Recognition of ribosome-binding factor A by a nanobody

Target, ribosome-binding factor A from the Patescibacteria group: MEAKRLEKFQNVLKEELARAISQEIDFPKGVIATVMSVKIYSDLSWAEIFVSVIPEKESEFVLNVLKRKAYFLHQALNEKIRLRRIPRIKFLPYAGVSPQEKIEQILDEISVKESSAE

Starting nanobody: QVQLQESGGGLVQPGGSLRLSCAASGDVSRINFMGWYRQSPGKQRELVATIDSGGDTEHVYSVKGRFTISRENAKNAWYLQMNSLKPEDTGVYYCHALIYGQGESWGQGTQVTVSS

This is the structural model for those sequences.
Amino acid sequence: MEAKRLEKFQNVLKEELARAISQEIDFPKGVIATVMSVKIYSDLSWAEIFVSVIPEKESEFVLNVLKRKAYFLHQALNEKIRLRRIPRIKFLPYAGVSPQEKIEQILDEISVKESSAE
Amino acid sequence: QVQLQESGGGLVQPGGSLRLSCAASGDVSRINFMGWYRQSPGKQRELVATIDSGGDTEHVYSVKGRFTISRENAKNAWYLQMNSLKPEDTGVYYCHALIYGQGESWGQGTQVTVSS
């Protein structure tokens, strides 16, 4: 039961964080940042936010932008989700899948995002 | 290379005001984010305020309502107006920029001391 509630919370954070990033940050032309997964510590102290960046050479820059905005993104999540226990957030590169699988995952996330923007 | 230079620090009594200035030079066309950080003795450098290329500002809770970040695009400069200063605001204040294609740039810091 608690594991299923944690998974739901991770999905909510993923969706709301992707929305907050899209609303609050303008990345340079040709740079795409996608929240791929969220891993919340069992004690709810931290959330690791795994971000995929296209092109990959811009990953360090994008992660630096997200790191510098983390405080304000966290505030936006607190206001939107209205939970008292929004974990602190840190951004990490999304890795560990083949380039082909990574591209497919990113395309799926973009398709959902475009549908939501209607 | 973007270079940053702060000015405006000093000694002030509690309740007083200071205005910090940061002038950017070099290849300023790619500056993406600008901000102010501060470092108290024995502590890590911490965020104070940011302003993005579109002019949207953000301030941390501890300074909200007392500090205001702003910018002057014609001079490639940004400012931190600090009102109602407290001893806790004492520290070295650093100007910061994120530059697309180059990384981070930091000023050398300006001392702000709030003491009676």
């Amino acid at each position: 039961m608690e594991a299923k509630r944690l998974e739901k919370f991770q999905n909510v954070l993923k969706e709301e964080l992707a929305r907050a990033i899209s609303q609050e940050i303008d990345f340079p032309k040709g740079v795409i940042a996608t929240v791929m997964s969220v891993k919340i510590y069992s004690d709810l102290s931290w959330a690791e936010i795994f971000v995929s960046v296209i092109p990959e050479k811009e990953s360090e820059f994008v992660l630096n932008v997200l790191k510098r905005k983390a405080y304000f993104l966290h505030q936006a999540l607190n206001e939107k989700i209205r939970l008292r226990r929004i974990p602190r957030i840190k951004f990490l590169p999304y890795a560990g899948v083949s380039p082909q699988e990574k591209i497919e995952q990113i395309l799926d996330e973009i398709s959902v995002k475009e549908s939501s923007a209607e | 290379q973007v270079q940053l230079q702060e000015s405006g620090g000093g000694l002030v009594q509690p309740g007083g005001s200071l205005r910090l200035s940061c002038a950017a030079s070099g290849d300023v066309s790619r500056i993406n984010f600008m901000g102010w950080y501060r470092q108290s003795p024995g502590k890590q450098r911490e965020l104070v305020a940011t302003i993005d290329s579109g002019g949207d500002t953000e301030h941390v809770y501890s300074v909200k309502g007392r500090f205001t970040i702003s910018r002057e695009n014609a001079k490639n400069a940004w400012y931190l107006q600090m009102n109602s200063l407290k001893p806790e605001d004492t520290g070295v204040y650093y100007c910061h920029a994120l530059i697309y294609g180059q990384g981070e740039s930091w000023g050398q810091g300006t001392q702000v001391t709030v003491s009676s």

The site was largely helical. It comprised target F61, N64, V65, R68, K69, Y71 and F72, together with E24, E58 and the loop residue P28, and the nanobody met it with all three CDRs and part of its framework. All structures and affinities described here were computed predictions, and none was measured experimentally.

Each mutant was made from, and compared with, the best design up to that point, called the reference. Replacements always refer to the nanobody, whose residues are numbered sequentially rather than by an antibody scheme.

1. L98F, in CDR3, sharply decreased predicted affinity. The leucine had rested against target N64 and V65, whereas the mutant could not be placed reliably on the target. A rigid aromatic ring may have been too bulky for this spot.

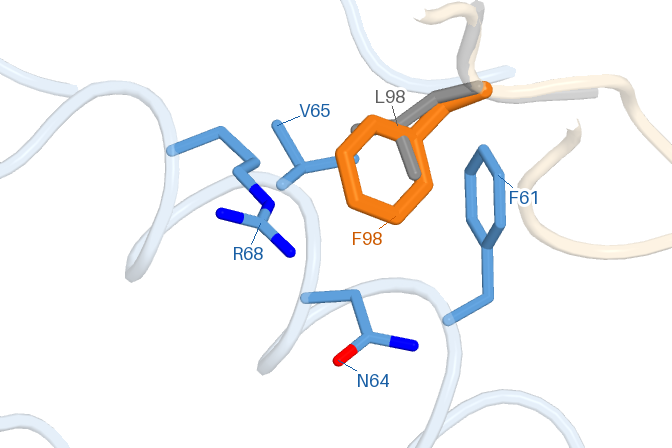
L98F overlaid on the reference pose near target F61, N64, V65 and R68, with the old side chain gray, the new one orange and target residues blue. Dashes in these pictures mark polar contacts in a single prediction; some don't hold up in repeat predictions, and the text doesn't count them.

2. E58D, in CDR2, left predicted affinity essentially unchanged. Like the glutamate, the aspartate lay against target F72 and near the like-charged E24. It also formed a salt bridge with target K69, and nanobody Y100 reached target V31, but these additions brought no net benefit.

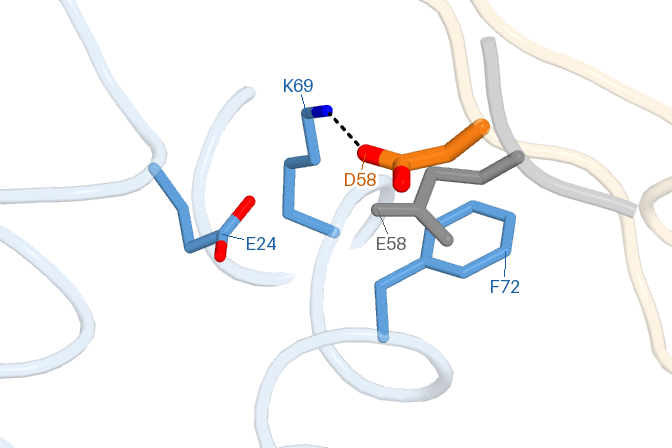
E58D with target E24, K69 and F72.

3. With E58S, predicted affinity fell steeply. Serine removed the negative charge near target E24 and most of the side chain that had touched F72, and no dependable binding mode emerged. Since the shorter aspartate had been tolerated, the charge may have mattered more than the length.

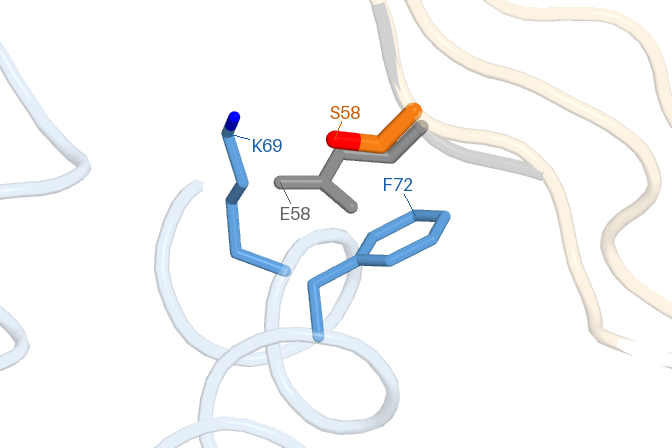
E58S with target K69 and F72.

4. Y100H, in CDR3, increased predicted affinity, and the mutant became the reference. Histidine did what tyrosine had done, contacting target P28, E58 and F61 and hydrogen bonding to that glutamate. The smaller polar ring may have fitted better, although the contacts alone did not explain the gain.

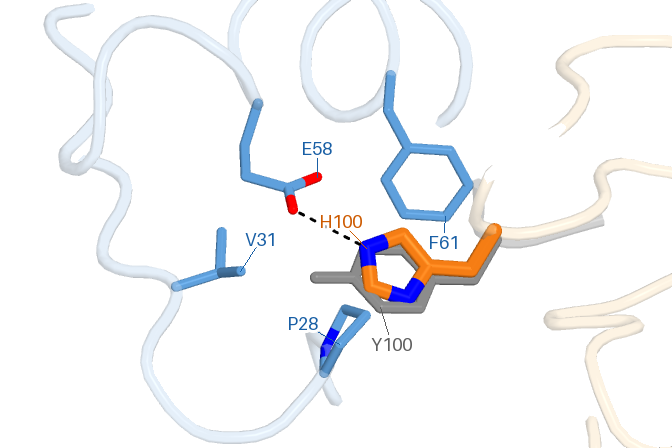
Y100H with target P28, V31, E58 and F61.

5. Predicted affinity was about the same after L98I. Isoleucine kept the contacts that leucine made in this reference, with target N64, V65 and R68, and added F61. An aliphatic side chain of equal size appeared to serve equally well, and leucine was retained.

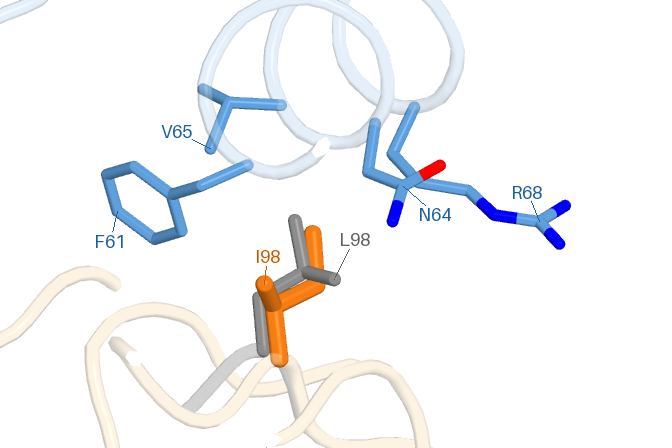
L98I with target F61, N64, V65 and R68.

6. H96Q, in CDR3, decreased predicted affinity. The histidine had lain against target R68, which the glutamine only grazed. A flat ring probably offered the arginine a better surface than a flexible amide did.

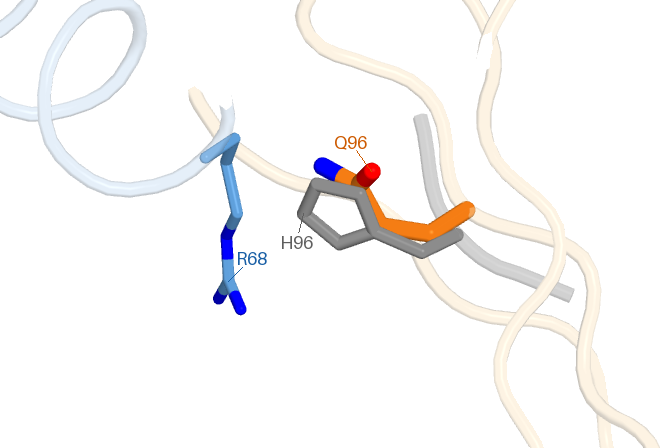
H96Q with target R68.

7. E58V caused a large decrease in predicted affinity. In the current reference, the nanobody glutamate formed a salt bridge with target K69 as well as touching F72. Valine could not supply that ion pair, and the model found no convincing arrangement for the complex.

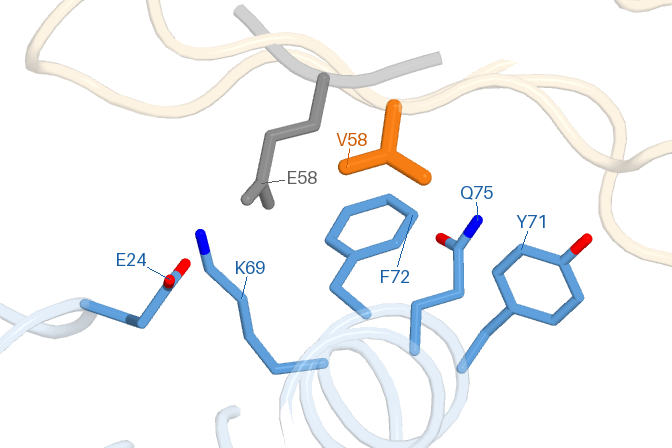
E58V with target E24, K69, Y71, F72 and Q75.

8. I99V, in CDR3, made no appreciable difference to predicted affinity. Both side chains merely brushed target F61, so the loss of one carbon probably removed little from the interface.

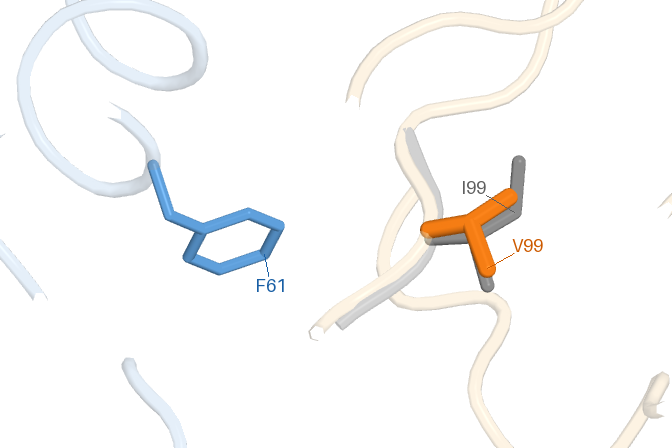
I99V with target F61.

9. Predicted affinity increased with N32F, in CDR1, which joined Y100H in the reference. Asparagine had contacted only target F61, while phenylalanine also reached V65 and the stretch of I25, D26, F27 and P28. The ring seemed to cover a largely hydrophobic patch between loop and helix. Elsewhere, nanobody L98 exchanged target R68 for F61, and nanobody T50 lost touch with target F72.

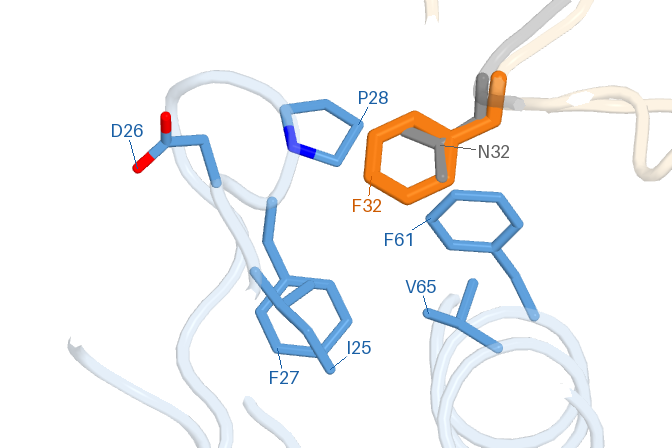
N32F with target I25, D26, F27, P28, F61 and V65.

10. E104L, in CDR3, greatly decreased predicted affinity. Leucine still touched target N64 and R68 but could not reproduce the glutamate's salt bridge with R68. Nanobody H96 gained a hydrogen bond to that arginine, while F33, L47 and W106 lost contacts with target K69, Y71 and R68, respectively. The ion pair may thus have helped to seat the wider interface.

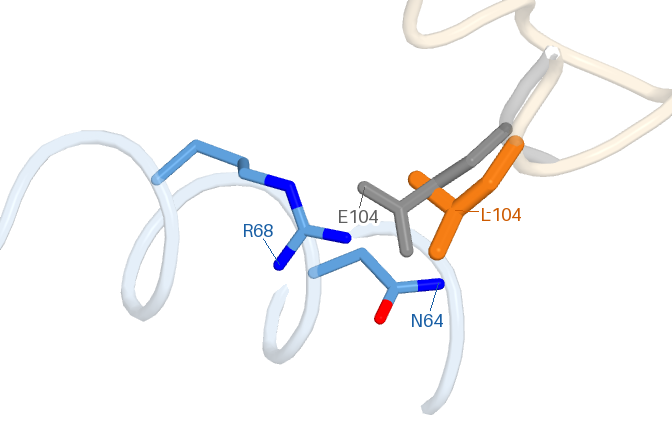
E104L with target N64 and R68.

11. A large drop in predicted affinity followed E58I. Isoleucine preserved the contact with target F72 but not the salt bridge to K69. Nanobody D52 paired with that lysine instead, and nanobody D56 came near the like-charged target E24. Nanobody L47 also parted from target Y71 and F72, and nanobody F32 from target D26. Hydrophobic contact at position 58 appeared to be a poor substitute for the carboxylate.

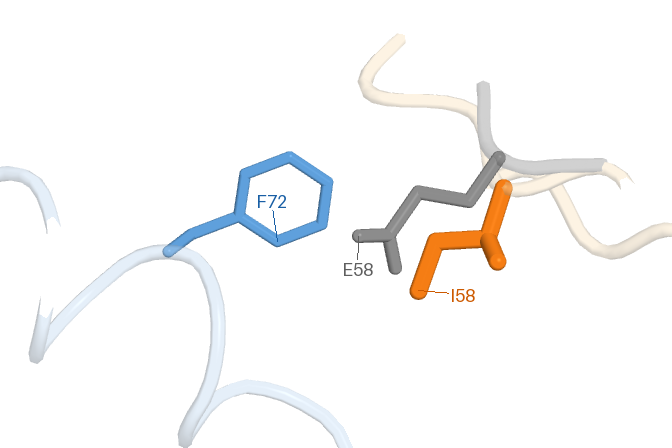
E58I with target F72, the reference nanobody overlaid on the mutant's pose.

12. F33L, in CDR1, increased predicted affinity and was carried into the reference. Phenylalanine had pressed against target V65, R68 and K69, whereas leucine met only K69, and nanobody T50 regained target F72. Fewer contacts at this position went with a better design, perhaps because the smaller side chain let the neighboring surfaces settle together.

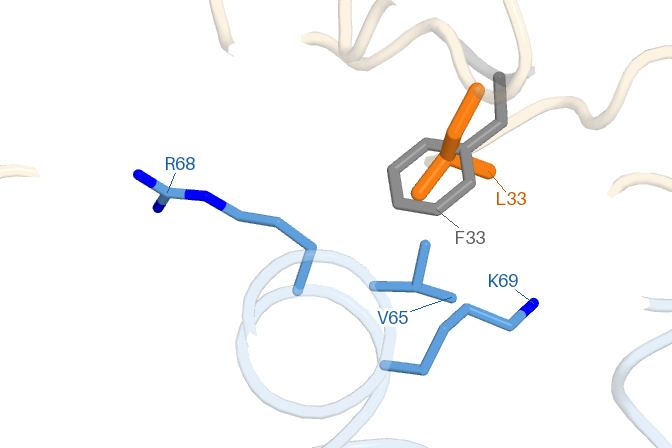
F33L with target V65, R68 and K69.

13. H59V, in CDR2, had little effect on predicted affinity. Histidine and valine each made only marginal contact with target F72, which suggested that this side chain contributed little to recognition.

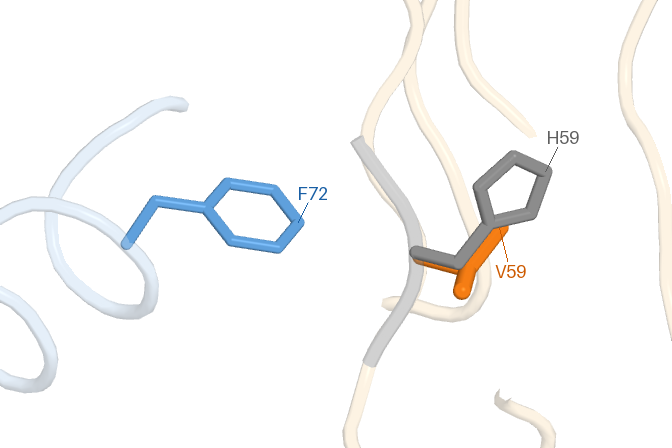
H59V with target F72.

14. Predicted affinity decreased markedly with L98R. Leucine had nestled against target F61, N64 and V65, and the mutant gave no trustworthy complex. Arginine would have brought a long, positively charged side chain to an uncharged patch close to target K67 and R68, a likely mismatch in both size and charge.

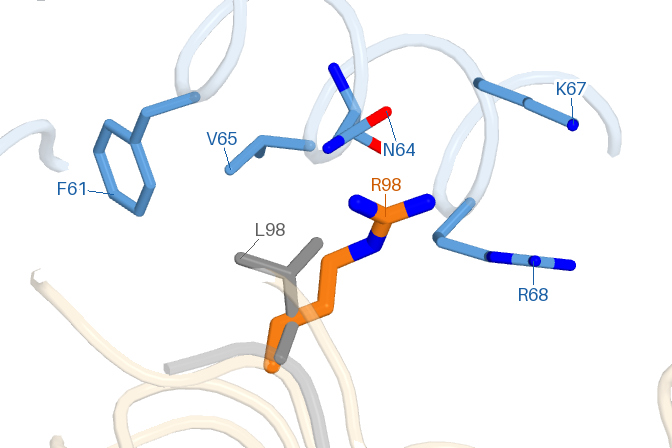
L98R overlaid on the reference pose near target F61, N64, V65, K67 and R68.

15. L98F, now made in a reference carrying N32F/F33L/Y100H, again produced a large decrease in predicted affinity. This time the phenylalanine was modelled against the same target residues as leucine, F61, N64 and V65, so the contacts did not account for the loss. A preference for a compact aliphatic shape was consistent with every replacement at this position.

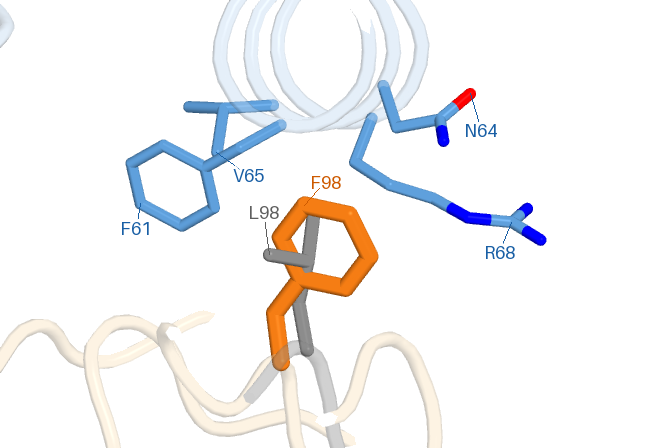
L98F with target F61, N64, V65 and R68.

16. E58R decreased predicted affinity by a wide margin. Charge reversal removed the salt bridge with target K69, and the nanobody shifted its pose. The arginine lay against target L107 rather than F72, which nanobody T50 also left. Any attraction to target E24 apparently failed to make up for losing the acidic partner of K69.

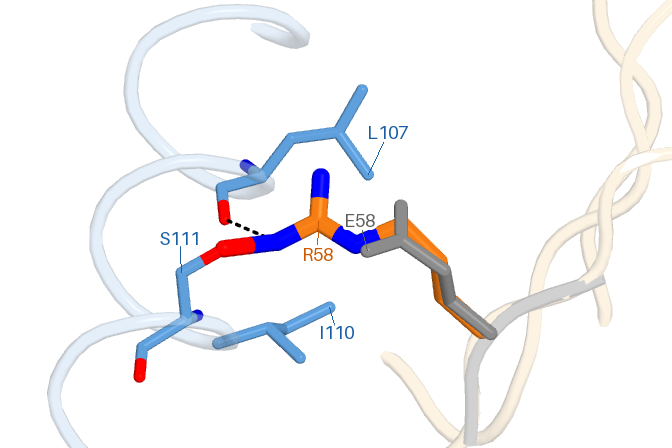
E58R with target L107, I110 and S111, the reference nanobody overlaid on the mutant's pose.

17. With L33W, predicted affinity decreased substantially. Tryptophan extended beyond target K69 to V65 and R68, as phenylalanine once had. Nanobody T50 lost target F72, and nanobody L98 traded target F61 for R68. As with phenylalanine, aromatic bulk at position 33 seemed to add local contacts at the expense of the surrounding fit.

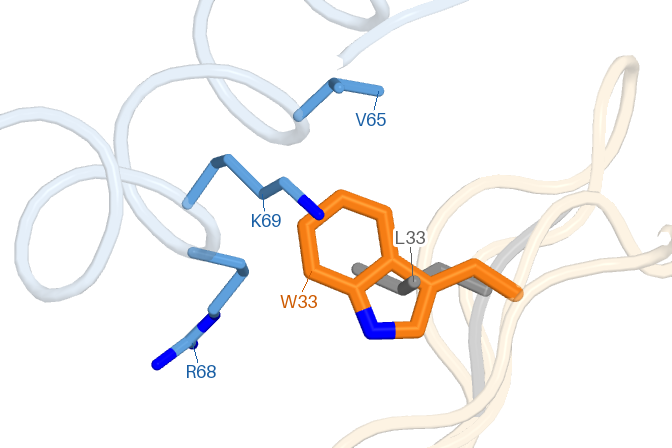
L33W with target V65, R68 and K69.

The best design overall was N32F/F33L/Y100H. Its predicted affinity was far higher than that of the starting nanobody, and its interface was modelled with confidence.

Final nanobody: QVQLQESGGGLVQPGGSLRLSCAASGDVSRIFLMGWYRQSPGKQRELVATIDSGGDTEHVYSVKGRFTISRENAKNAWYLQMNSLKPEDTGVYYCHALIHGQGESWGQGTQVTVSS

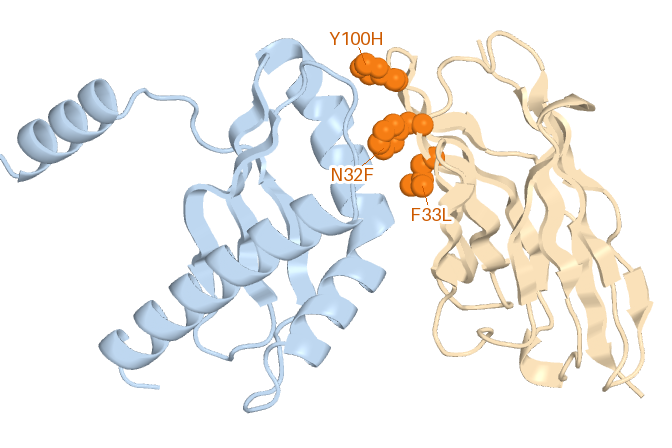
The final complex, with the target pale blue, the nanobody pale orange and the side chains that differ from the start shown as orange spheres.

The predictions favored a binder with hydrophobic side chains of well-matched size. Position 32 did better with phenylalanine, spanning target I25 to P28, F61 and V65. Position 33 preferred leucine to either aromatic residue tried, and position 98 accepted leucine or isoleucine against target F61, N64 and V65. Histidine was favored over tyrosine at 100, beside target P28, E58 and F61, and over glutamine at 96, against target R68.

The predictions also favored acidic partners for two basic target residues: glutamate or aspartate at nanobody position 58 for K69, despite the nearby E24, and glutamate at 104 for R68. Nanobody L47, T50, V60 and the Y61 backbone together engaged target Y71 and F72, and W106 lay against R68, although these positions were never varied. Positions 59 and 99 were peripheral and tolerated valine. The changes to avoid, on these predictions, were loss or reversal of either negative charge, aromatic bulk at 33 or 98, and arginine at 98.